# Fitting a minibinder to a DUF4240 domain-containing protein

How does a small helical protein grip a surface that mixes greasy rings with negative charge? This site on a DUF4240 domain-containing protein combines exposed tyrosines, a loop bearing prolines and a phenylalanine, and several acidic side chains. A binder must cover the nonpolar parts while accommodating the charges between them.

Target sequence: MTATVPSEKPADDSAAGSGDELGATDPATRLTPEQFWQYVAELGGRAEPEGFAALIETLAQLRSAAICSFADHLATALYALDSRDRMAQPIRDTADGPDSPAFPLSKEVFLYARLAVVVAGRETWQRVADDPSAMAGTWDLGAEELLYVAPAAFAQRTGSDWTHRTELDHTTGSNADGWA

Starting binder: SEELKELIREDFRRFLDDFFENMERLFREFLRENGPDAASVIRFFERYGSYFRLGERRREEFLRLES

The predicted pose of the binder on its target:
Amino acid sequence: MTATVPSEKPADDSAAGSGDELGATDPATRLTPEQFWQYVAELGGRAEPEGFAALIETLAQLRSAAICSFADHLATALYALDSRDRMAQPIRDTADGPDSPAFPLSKEVFLYARLAVVVAGRETWQRVADDPSAMAGTWDLGAEELLYVAPAAFAQRTGSDWTHRTELDHTTGSNADGWA
Amino acid sequence: SEELKELIREDFRRFLDDFFENMERLFREFLRENGPDAASVIRFFERYGSYFRLGERRREEFLRLES
């Protein structure tokens, strides 16, 4: 279950007017890419439990539509990196010593490497998105918790089950063009 | 929530299936290249220590997230 469930809470949950006039922190406003990366930047480029806990607290202050938008942006960023050429790159885990051999990738480990690229921030993600060879390197492979930040914030914000289905699937192999 | 814990549990099962399948493949390849003797088995575990450390790291993360 790497994808969210199909149902989404209505973005315009009140009987108020149109959602387009709610430009600040309104429930109908989706995050811009700039806002997504600003939230990711709260992690300080590291996949640490304290950072994820702080990010969950930050996102839980947002309306549910914005929390769901964070999940959509994350899925899009991961999908963009889902390709054969990136999976073929030699990767190391920051938890290992500098003399450790390149990490043997599998589908799930590749997902963790892609999550680590997102954790490293927008500039790093963009380099890897633009050039598959930039995937070669050392990454913090303990980054899976990033997938649960939006669901955890949503539960905290609403007390309800996470049912949001992202537009793109983050699982390895889902981006068909990357594996052709 | 219970839905989040179920999601985490299912993702961990997927990781475990993937982890053991990959370990089996690596082990077979290593022994094919180095011979099936006890010294080669010891060298396999030394060579792929990082893979086992990742497995432990994921187990620790799973236990923390489910708690």
């Amino acid at each position: 279950m790497t994808a969210t469930v199909p149902s989404e809470k209505p973005a315009d949950d009140s009987a108020a007017g149109s959602g387009d006039e709610l430009g600040a922190t309104d429930p109908a406003t989706r995050l811009t890419p700039e806002q997504f990366w600003q939230y990711v930047a709260e992690l300080g480029g590291r996949a640490e439990p304290e950072g994820f806990a702080a990010l969950i607290e930050t996102l839980a202050q947002l309306r549910s539509a914005a929390i769901c938008s964070f999940a959509d942006h994350l899925a899009t960023a991961l999908y963009a990196l889902d390709s054969r050429d990136r999976m073929a790159q030699p990767i190391r885990d920051t938890a290992d010593g500098p003399d450790s051999p390149a990490f043997p990738l599998s589908k799930e480990v590749f997902l963790y490497a892609r999550l680590a690229v997102v954790v490293a921030g927008r500039e790093t993600w963009q380099r890897v998105a633009d050039d598959p060879s930039a995937m070669a390197g050392t990454w913090d492979l303990g980054a899976e918790e990033l997938l649960y930040v939006a669901p955890a914030a949503f539960a905290q914000r609403t007390g309800s089950d996470w049912t949001h289905r992202t537009e793109l699937d983050h699982t390895t192999g889902s981006n068909a063009d990357g594996w052709a | 929530s219970e839905e989040l814990k179920e999601l985490i549990r299912e993702d961990f099962r997927r990781f475990l299936d993937d982890f053991f399948e990959n370990m089996e493949r690596l082990f077979r390849e290593f022994l094919r290249e180095n011979g099936p003797d006890a010294a080669s088995v010891i060298r396999f575990f030394e060579r792929y220590g990082s893979y086992f450390r990742l497995g432990e790291r994921r187990r620790e993360e799973f236990l923390r997230l489910e708690s």

The binder meets the target with two helices. All structures, and the effects of every edit, come from computed predictions rather than measurements. Each trial edits the running best, initially the starting binder, and is compared with it.

## Trial 1: Arg47Lys

What happens when one basic residue replaces another in helix 2?

Predicted affinity is essentially unchanged, and the running best stays. Arginine rests against target Pro101, whereas lysine only grazes it, suggesting that this contact contributes little.

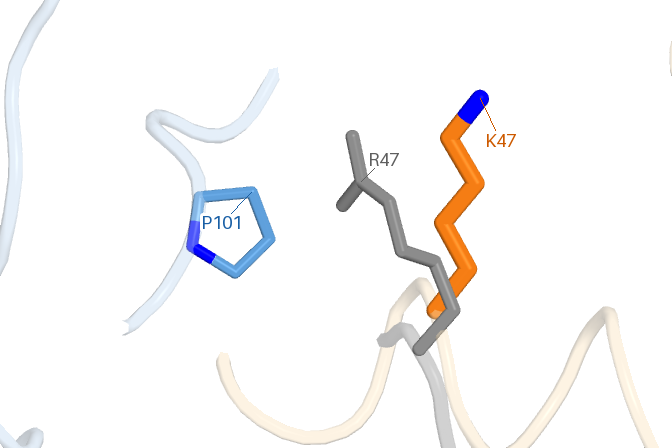
Arg47Lys beside target Pro101, with the old side chain gray, the new one orange and target residues blue. Only one of the repeated predictions is pictured each time, with dashes for its possible hydrogen bonds; the description keeps to bonds found in a majority of the models.

## Trial 2: Phe15His

How does a smaller, polar ring fare in helix 1?

The modelled interaction gets much weaker. Histidine keeps phenylalanine's contact with target Tyr112 and adds a hydrogen bond, but binder Leu7 and Asn22 lose contacts. The new bond apparently cannot replace a broad nonpolar face.

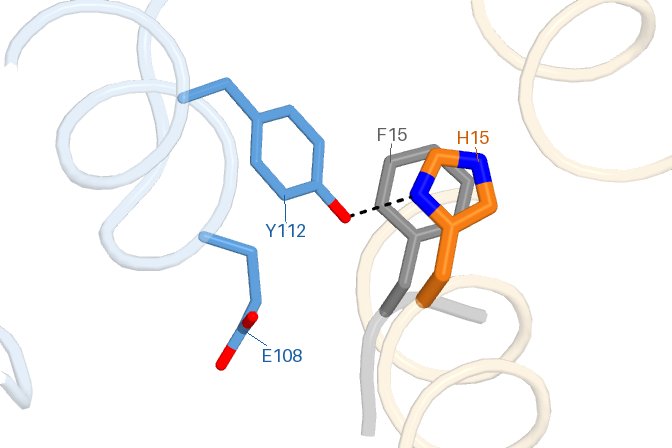
Phe15His with target Glu108 and Tyr112.

## Trial 3: Arg64Glu

What does reversing a charge near the end of helix 2 do?

Predicted affinity decreases. Arginine lies against target Pro49 and forms a salt bridge with Glu145. Glutamate holds neither contact, and its charge probably suits that acidic neighbour poorly.

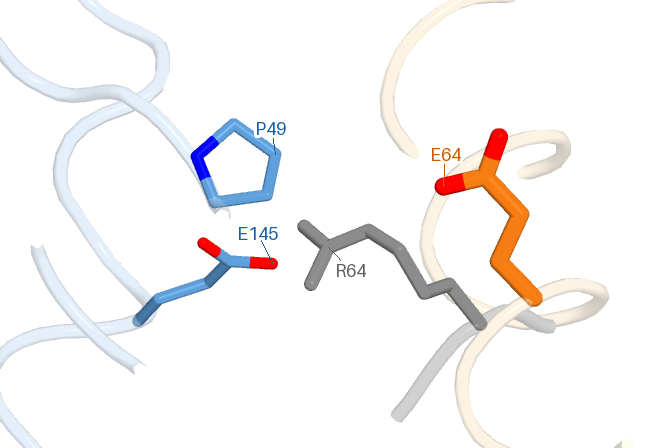
Arg64Glu with target Pro49 and Glu145.

## Trial 4: Asn22Tyr + Arg64Tyr

What comes of placing a tyrosine on each helix?

The pair is predicted to destabilize the complex. Binder Tyr22 covers target Pro104, Leu105 and Ser106 but gives up asparagine's hydrogen bond to the Pro104 backbone. Binder Tyr64 keeps the Pro49 contact without the Glu145 salt bridge. Either loss could be responsible.

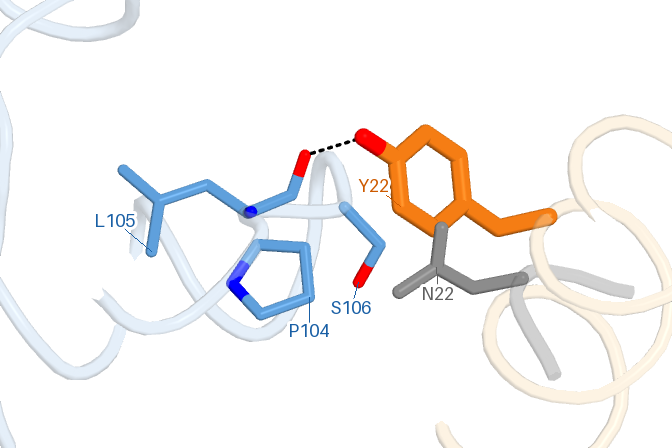
Asn22Tyr with target Pro104, Leu105 and Ser106.

## Trial 5: Phe15Ile

How does a branched hydrocarbon compare with the ring at position 15?

Predicted affinity decreases sharply, and the binder can no longer be placed reliably. Taken with the histidine result, this suggests that target Tyr112 prefers a partner that is both flat and nonpolar.

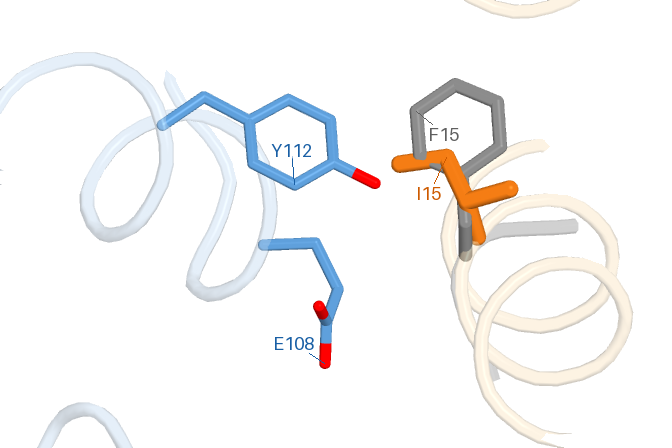
Phe15Ile with target Glu108 and Tyr112.

## Trial 6: Arg14Leu + Tyr51Phe

What follows from removing a charge and a hydroxyl together?

The modelled interaction stays about as strong, so the running best stands. Binder Leu14 hardly reaches target Glu108, which arginine lay against, while Phe51 keeps target Phe103 but loses Pro104. Neither polar group seems essential here, though opposing effects could cancel.

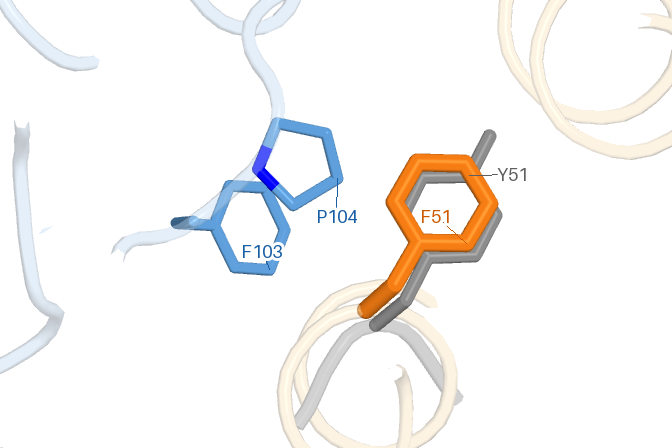
Tyr51Phe with target Phe103 and Pro104.

## Trial 7: Leu7Arg

What does a positive charge do early in helix 1?

Predicted affinity increases, making this the running best. Both side chains lie against target Tyr148, and no salt bridge appears, so the contacts do not explain the gain. General attraction to the acidic target is one possibility.

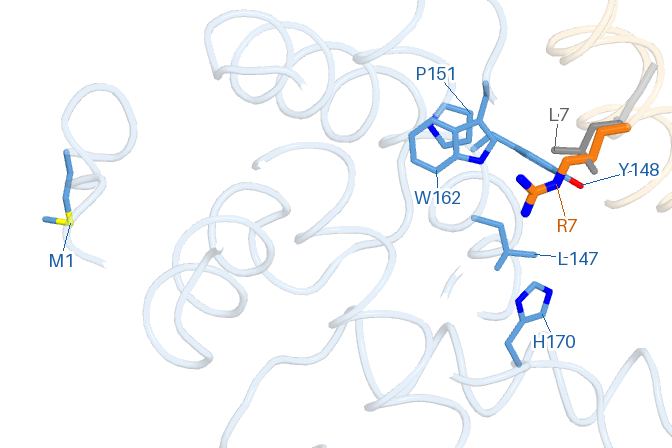
Leu7Arg among target residues including Tyr148, Pro151 and Trp162.

## Trial 8: Arg64Leu

How does a neutral, greasy side chain fare at position 64?

The modelled interaction gets weaker. Leucine loses arginine's contacts with target Pro49 and Glu145. Every replacement tried here forfeits the salt bridge, which points to the value of a long, positive side chain.

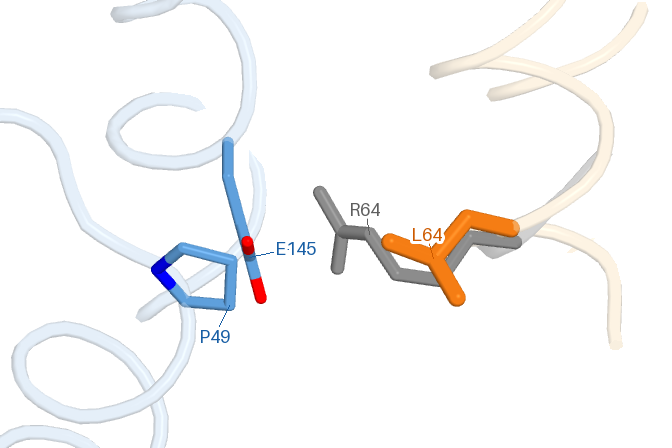
Arg64Leu with target Pro49 and Glu145.

## Trial 9: Glu3Ala + Arg57Gln

What is the effect of neutralizing one charge on each helix?

Together, the edits are predicted to stabilize the complex, and both enter the running best. Binder Ala3 still touches target Asp161, without glutamate's like charge. Gln57 gives up salt bridges to target Asp93 and Asp140, while binder Arg53 now pairs with Asp93. Relieved repulsion may help, but neither edit is tested alone.

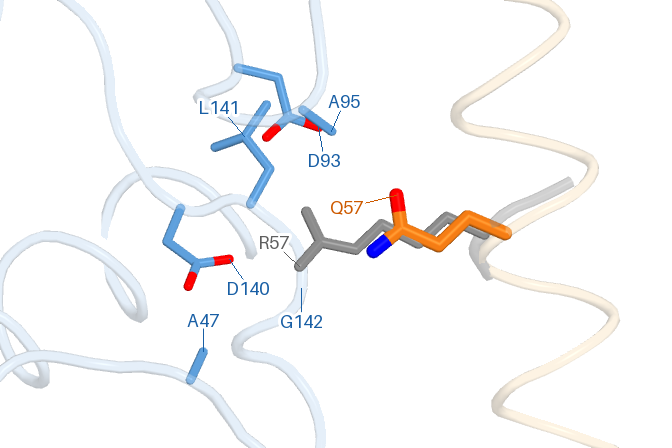
Arg57Gln among target residues including Asp93, Asp140 and Gly142.

## Trial 10: Arg47Ile + Tyr51Trp

How does the target's loop respond to more hydrocarbon on helix 2?

Predicted affinity decreases steeply. Binder Ile47 still meets target Pro101, and Trp51 still meets Phe103 and Pro104. However, binder Ser50 and Leu54 leave Phe103, and Arg53 loses its salt bridge. Tryptophan's bulk may displace its neighbours, though isoleucine could also contribute.

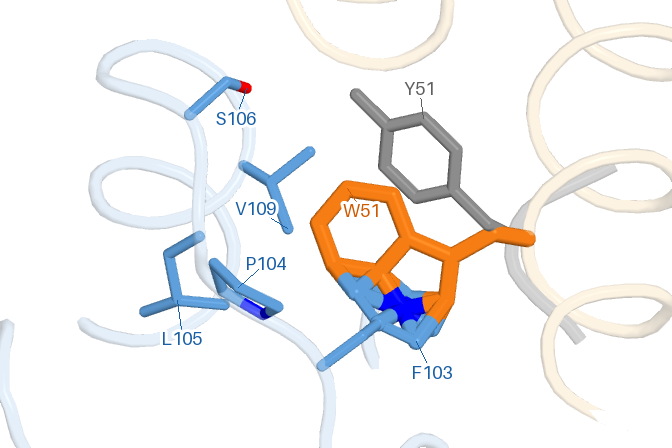
Tyr51Trp with target residues including Phe103, Pro104 and Val109.

## Trial 11: Arg58Met

What happens with a flexible, uncharged chain midway along the interface?

The modelled interaction gets far weaker, with no dependable binding arrangement. Arginine lies against target Tyr112 and forms a salt bridge with Glu144. Methionine could offer nonpolar contact but cannot pair with the acid, a likely cause.

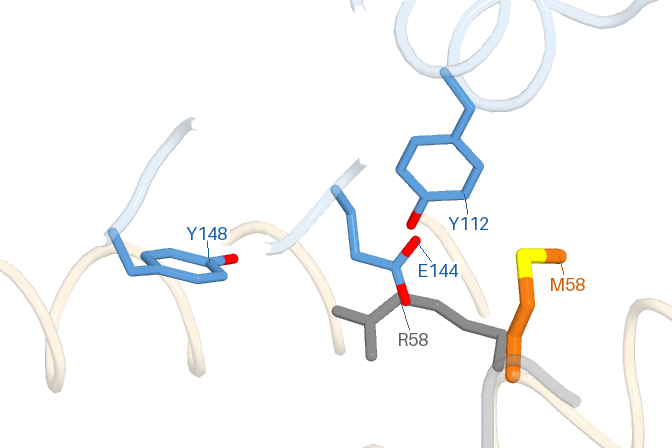
Arg58Met laid onto the earlier design's pose, with target Tyr112, Glu144 and Tyr148.

## Trial 12: Asp18Glu

What does lengthening this helix 1 acid by one carbon do?

It is predicted to destabilize the complex. Glutamate preserves aspartate's hydrogen bonds to target Ser106 and the backbone of Lys107 and Glu108. It also brings its charge close to the Glu108 side chain, so repulsion may outweigh the extra surface it covers.

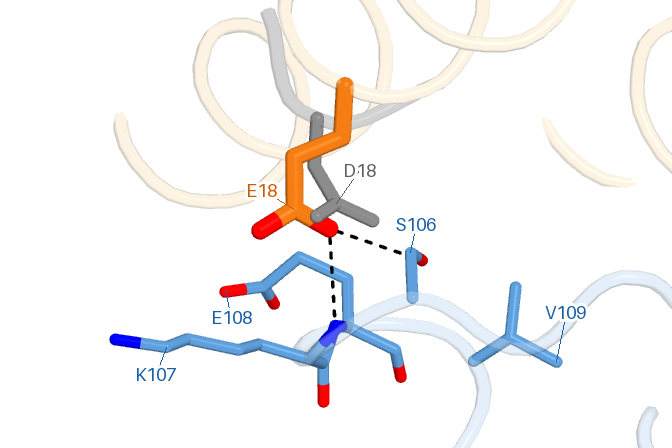
Asp18Glu with target Ser106, Lys107, Glu108 and Val109.

## Trial 13: Leu31Met

What about a conservative swap away from the interface?

Predicted affinity decreases. Neither residue makes lasting contact with the target. Elsewhere, binder Leu54 gains target Leu141 and binder Tyr51 loses Pro104, but these shifts give no clear explanation.

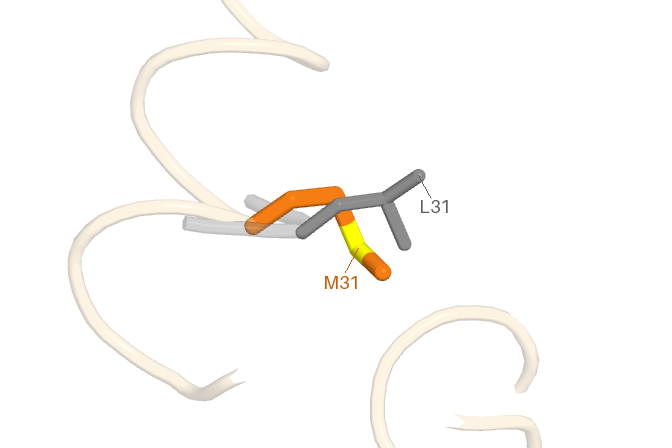
Leu31Met, with no target residue close enough to be drawn.

## Trial 14: Asp11Val + Arg47Trp

How do nonpolar replacements for these two charged residues fare?

The pair is predicted to destabilize the complex greatly, leaving its geometry uncertain. Valine cannot make aspartate's hydrogen bond to target Tyr148, and tryptophan puts a bulky ring where arginine met Pro101. The two effects cannot be separated.

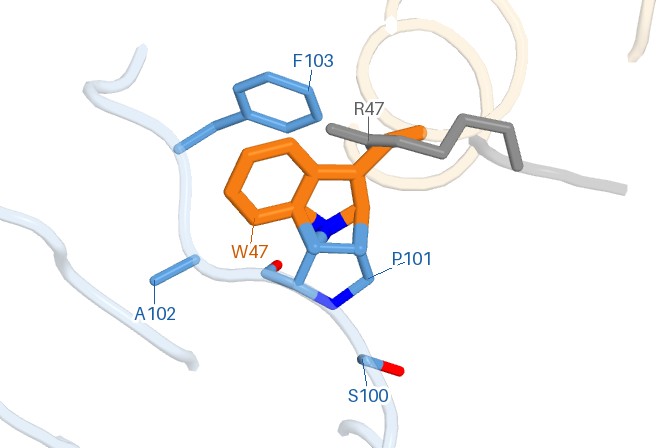
Arg47Trp with target Ser100, Pro101, Ala102 and Phe103.

## Trial 15: Tyr51Glu

What happens when an acid faces the target's loop?

Predicted affinity decreases drastically, and no reliable placement emerges. Tyrosine covers target Phe103 and Pro104, nonpolar surfaces that offer a carboxylate little in return for shedding water. Across the variants, a six-membered aromatic ring seems to fit best.

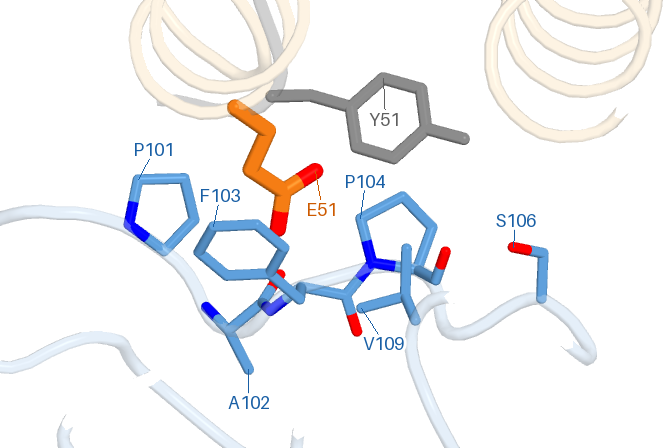
Tyr51Glu laid onto the earlier design's pose, with target residues including Phe103, Pro104 and Val109.

## Trial 16: Arg7Phe + Glu61Tyr

What comes of setting two aromatic rings near target Tyr148?

The modelled interaction gets much weaker. Binder Phe7 keeps Tyr148 and adds target Pro151 and Trp162. Tyr61 sheds glutamate's like charge near Glu144 and meets Glu145 and Tyr148. Yet binder Leu4 loses Tyr148, and Asp18 loses a hydrogen bond. The rings may shift the binder, though neither can be singled out.

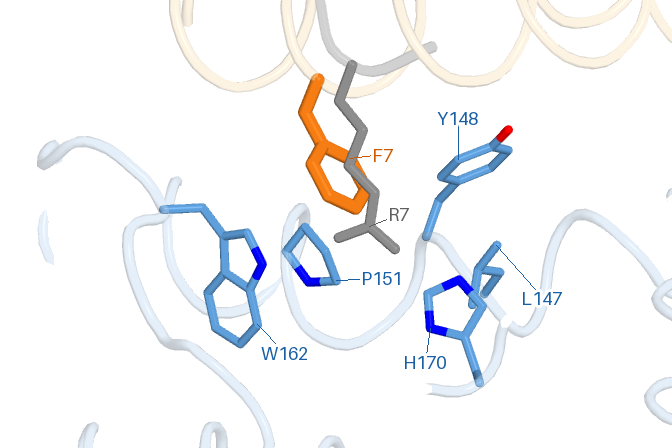
Arg7Phe with target residues including Tyr148, Pro151 and Trp162.

## Trial 17: Leu54Tyr

How does an aromatic ring compare with leucine in the middle of helix 2?

Predicted affinity increases, and the edit joins the running best. Tyrosine keeps leucine's contacts with target Phe103 and Val109, reaches Asp93 and Leu141, and hydrogen-bonds to the Leu141 backbone. Binder Phe15 and Phe19 also gain contact with Val109, while Arg47 and Ser50 leave the loop. The ring plausibly fills space that leucine leaves open.

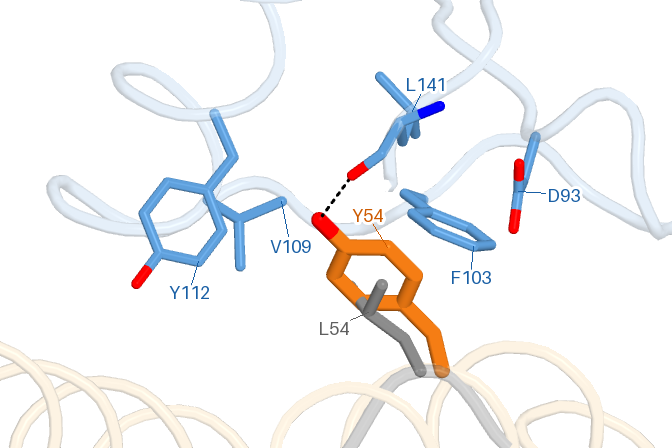
Leu54Tyr with target Asp93, Phe103, Val109, Tyr112 and Leu141.

## Trial 18: Arg58Phe

What does an aromatic ring do at position 58?

It is predicted to destabilize the complex severely, and the binder's position becomes uncertain. Phenylalanine might stack with target Tyr112, but like methionine it cannot form the Glu144 salt bridge. Both results suggest that the charge matters.

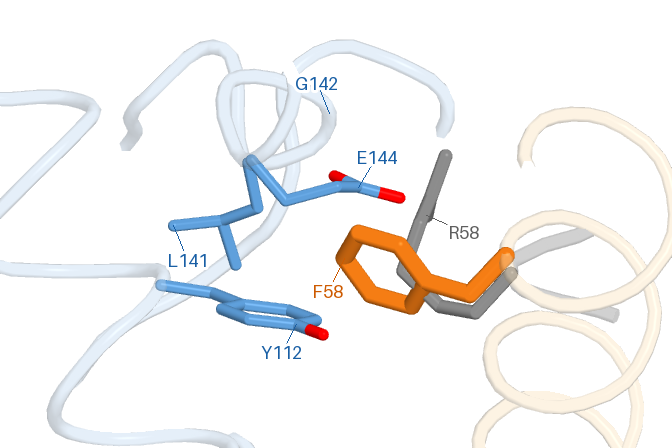
Arg58Phe laid onto the earlier design's pose, with target Tyr112, Leu141, Gly142 and Glu144.

## The resulting design

The best design overall comes from trial 17 and carries Glu3Ala + Leu7Arg + Leu54Tyr + Arg57Gln. Its predicted affinity is far higher than the starting binder's, and its interface is modelled with confidence.

Final binder: SEALKERIREDFRRFLDDFFENMERLFREFLRENGPDAASVIRFFERYGSYFRYGEQRREEFLRLES

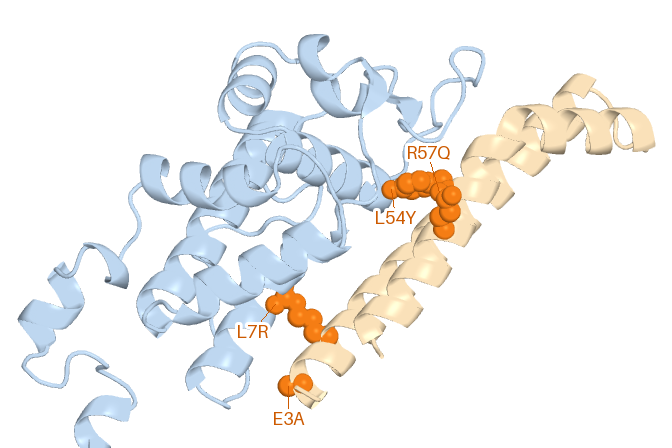
The final complex, with the target pale blue, the binder pale orange and side chains that differ from the start as orange spheres.

## What this target wants

The predictions favor an aromatic centre: binder Phe15 against target Tyr112, Tyr51 or perhaps phenylalanine over Phe103 and Pro104, and Tyr54 reaching Val109 and the Leu141 backbone. Around it, they favor arginines at binder positions 58 and 64 to pair with target Glu144 and Glu145, and a short aspartate at 18 to accept hydrogen bonds from Ser106 and the adjoining backbone.

Binder Leu4, Ile8, Asp11 and Leu65 surround target Tyr148, though their individual contributions are untested. Arginine is favored over leucine at binder position 7, without a steady contact in the final model, and neutral residues at 3 and 57 are favored as a pair.

The predictions argue against removing the charge at binder position 58 or 64, putting a polar ring or branched chain at 15, and bringing acids against the target's nonpolar loop or its carboxylates. Extra bulk is favored where it appears to fit, as at 54, but added contacts alone do not guarantee higher predicted affinity.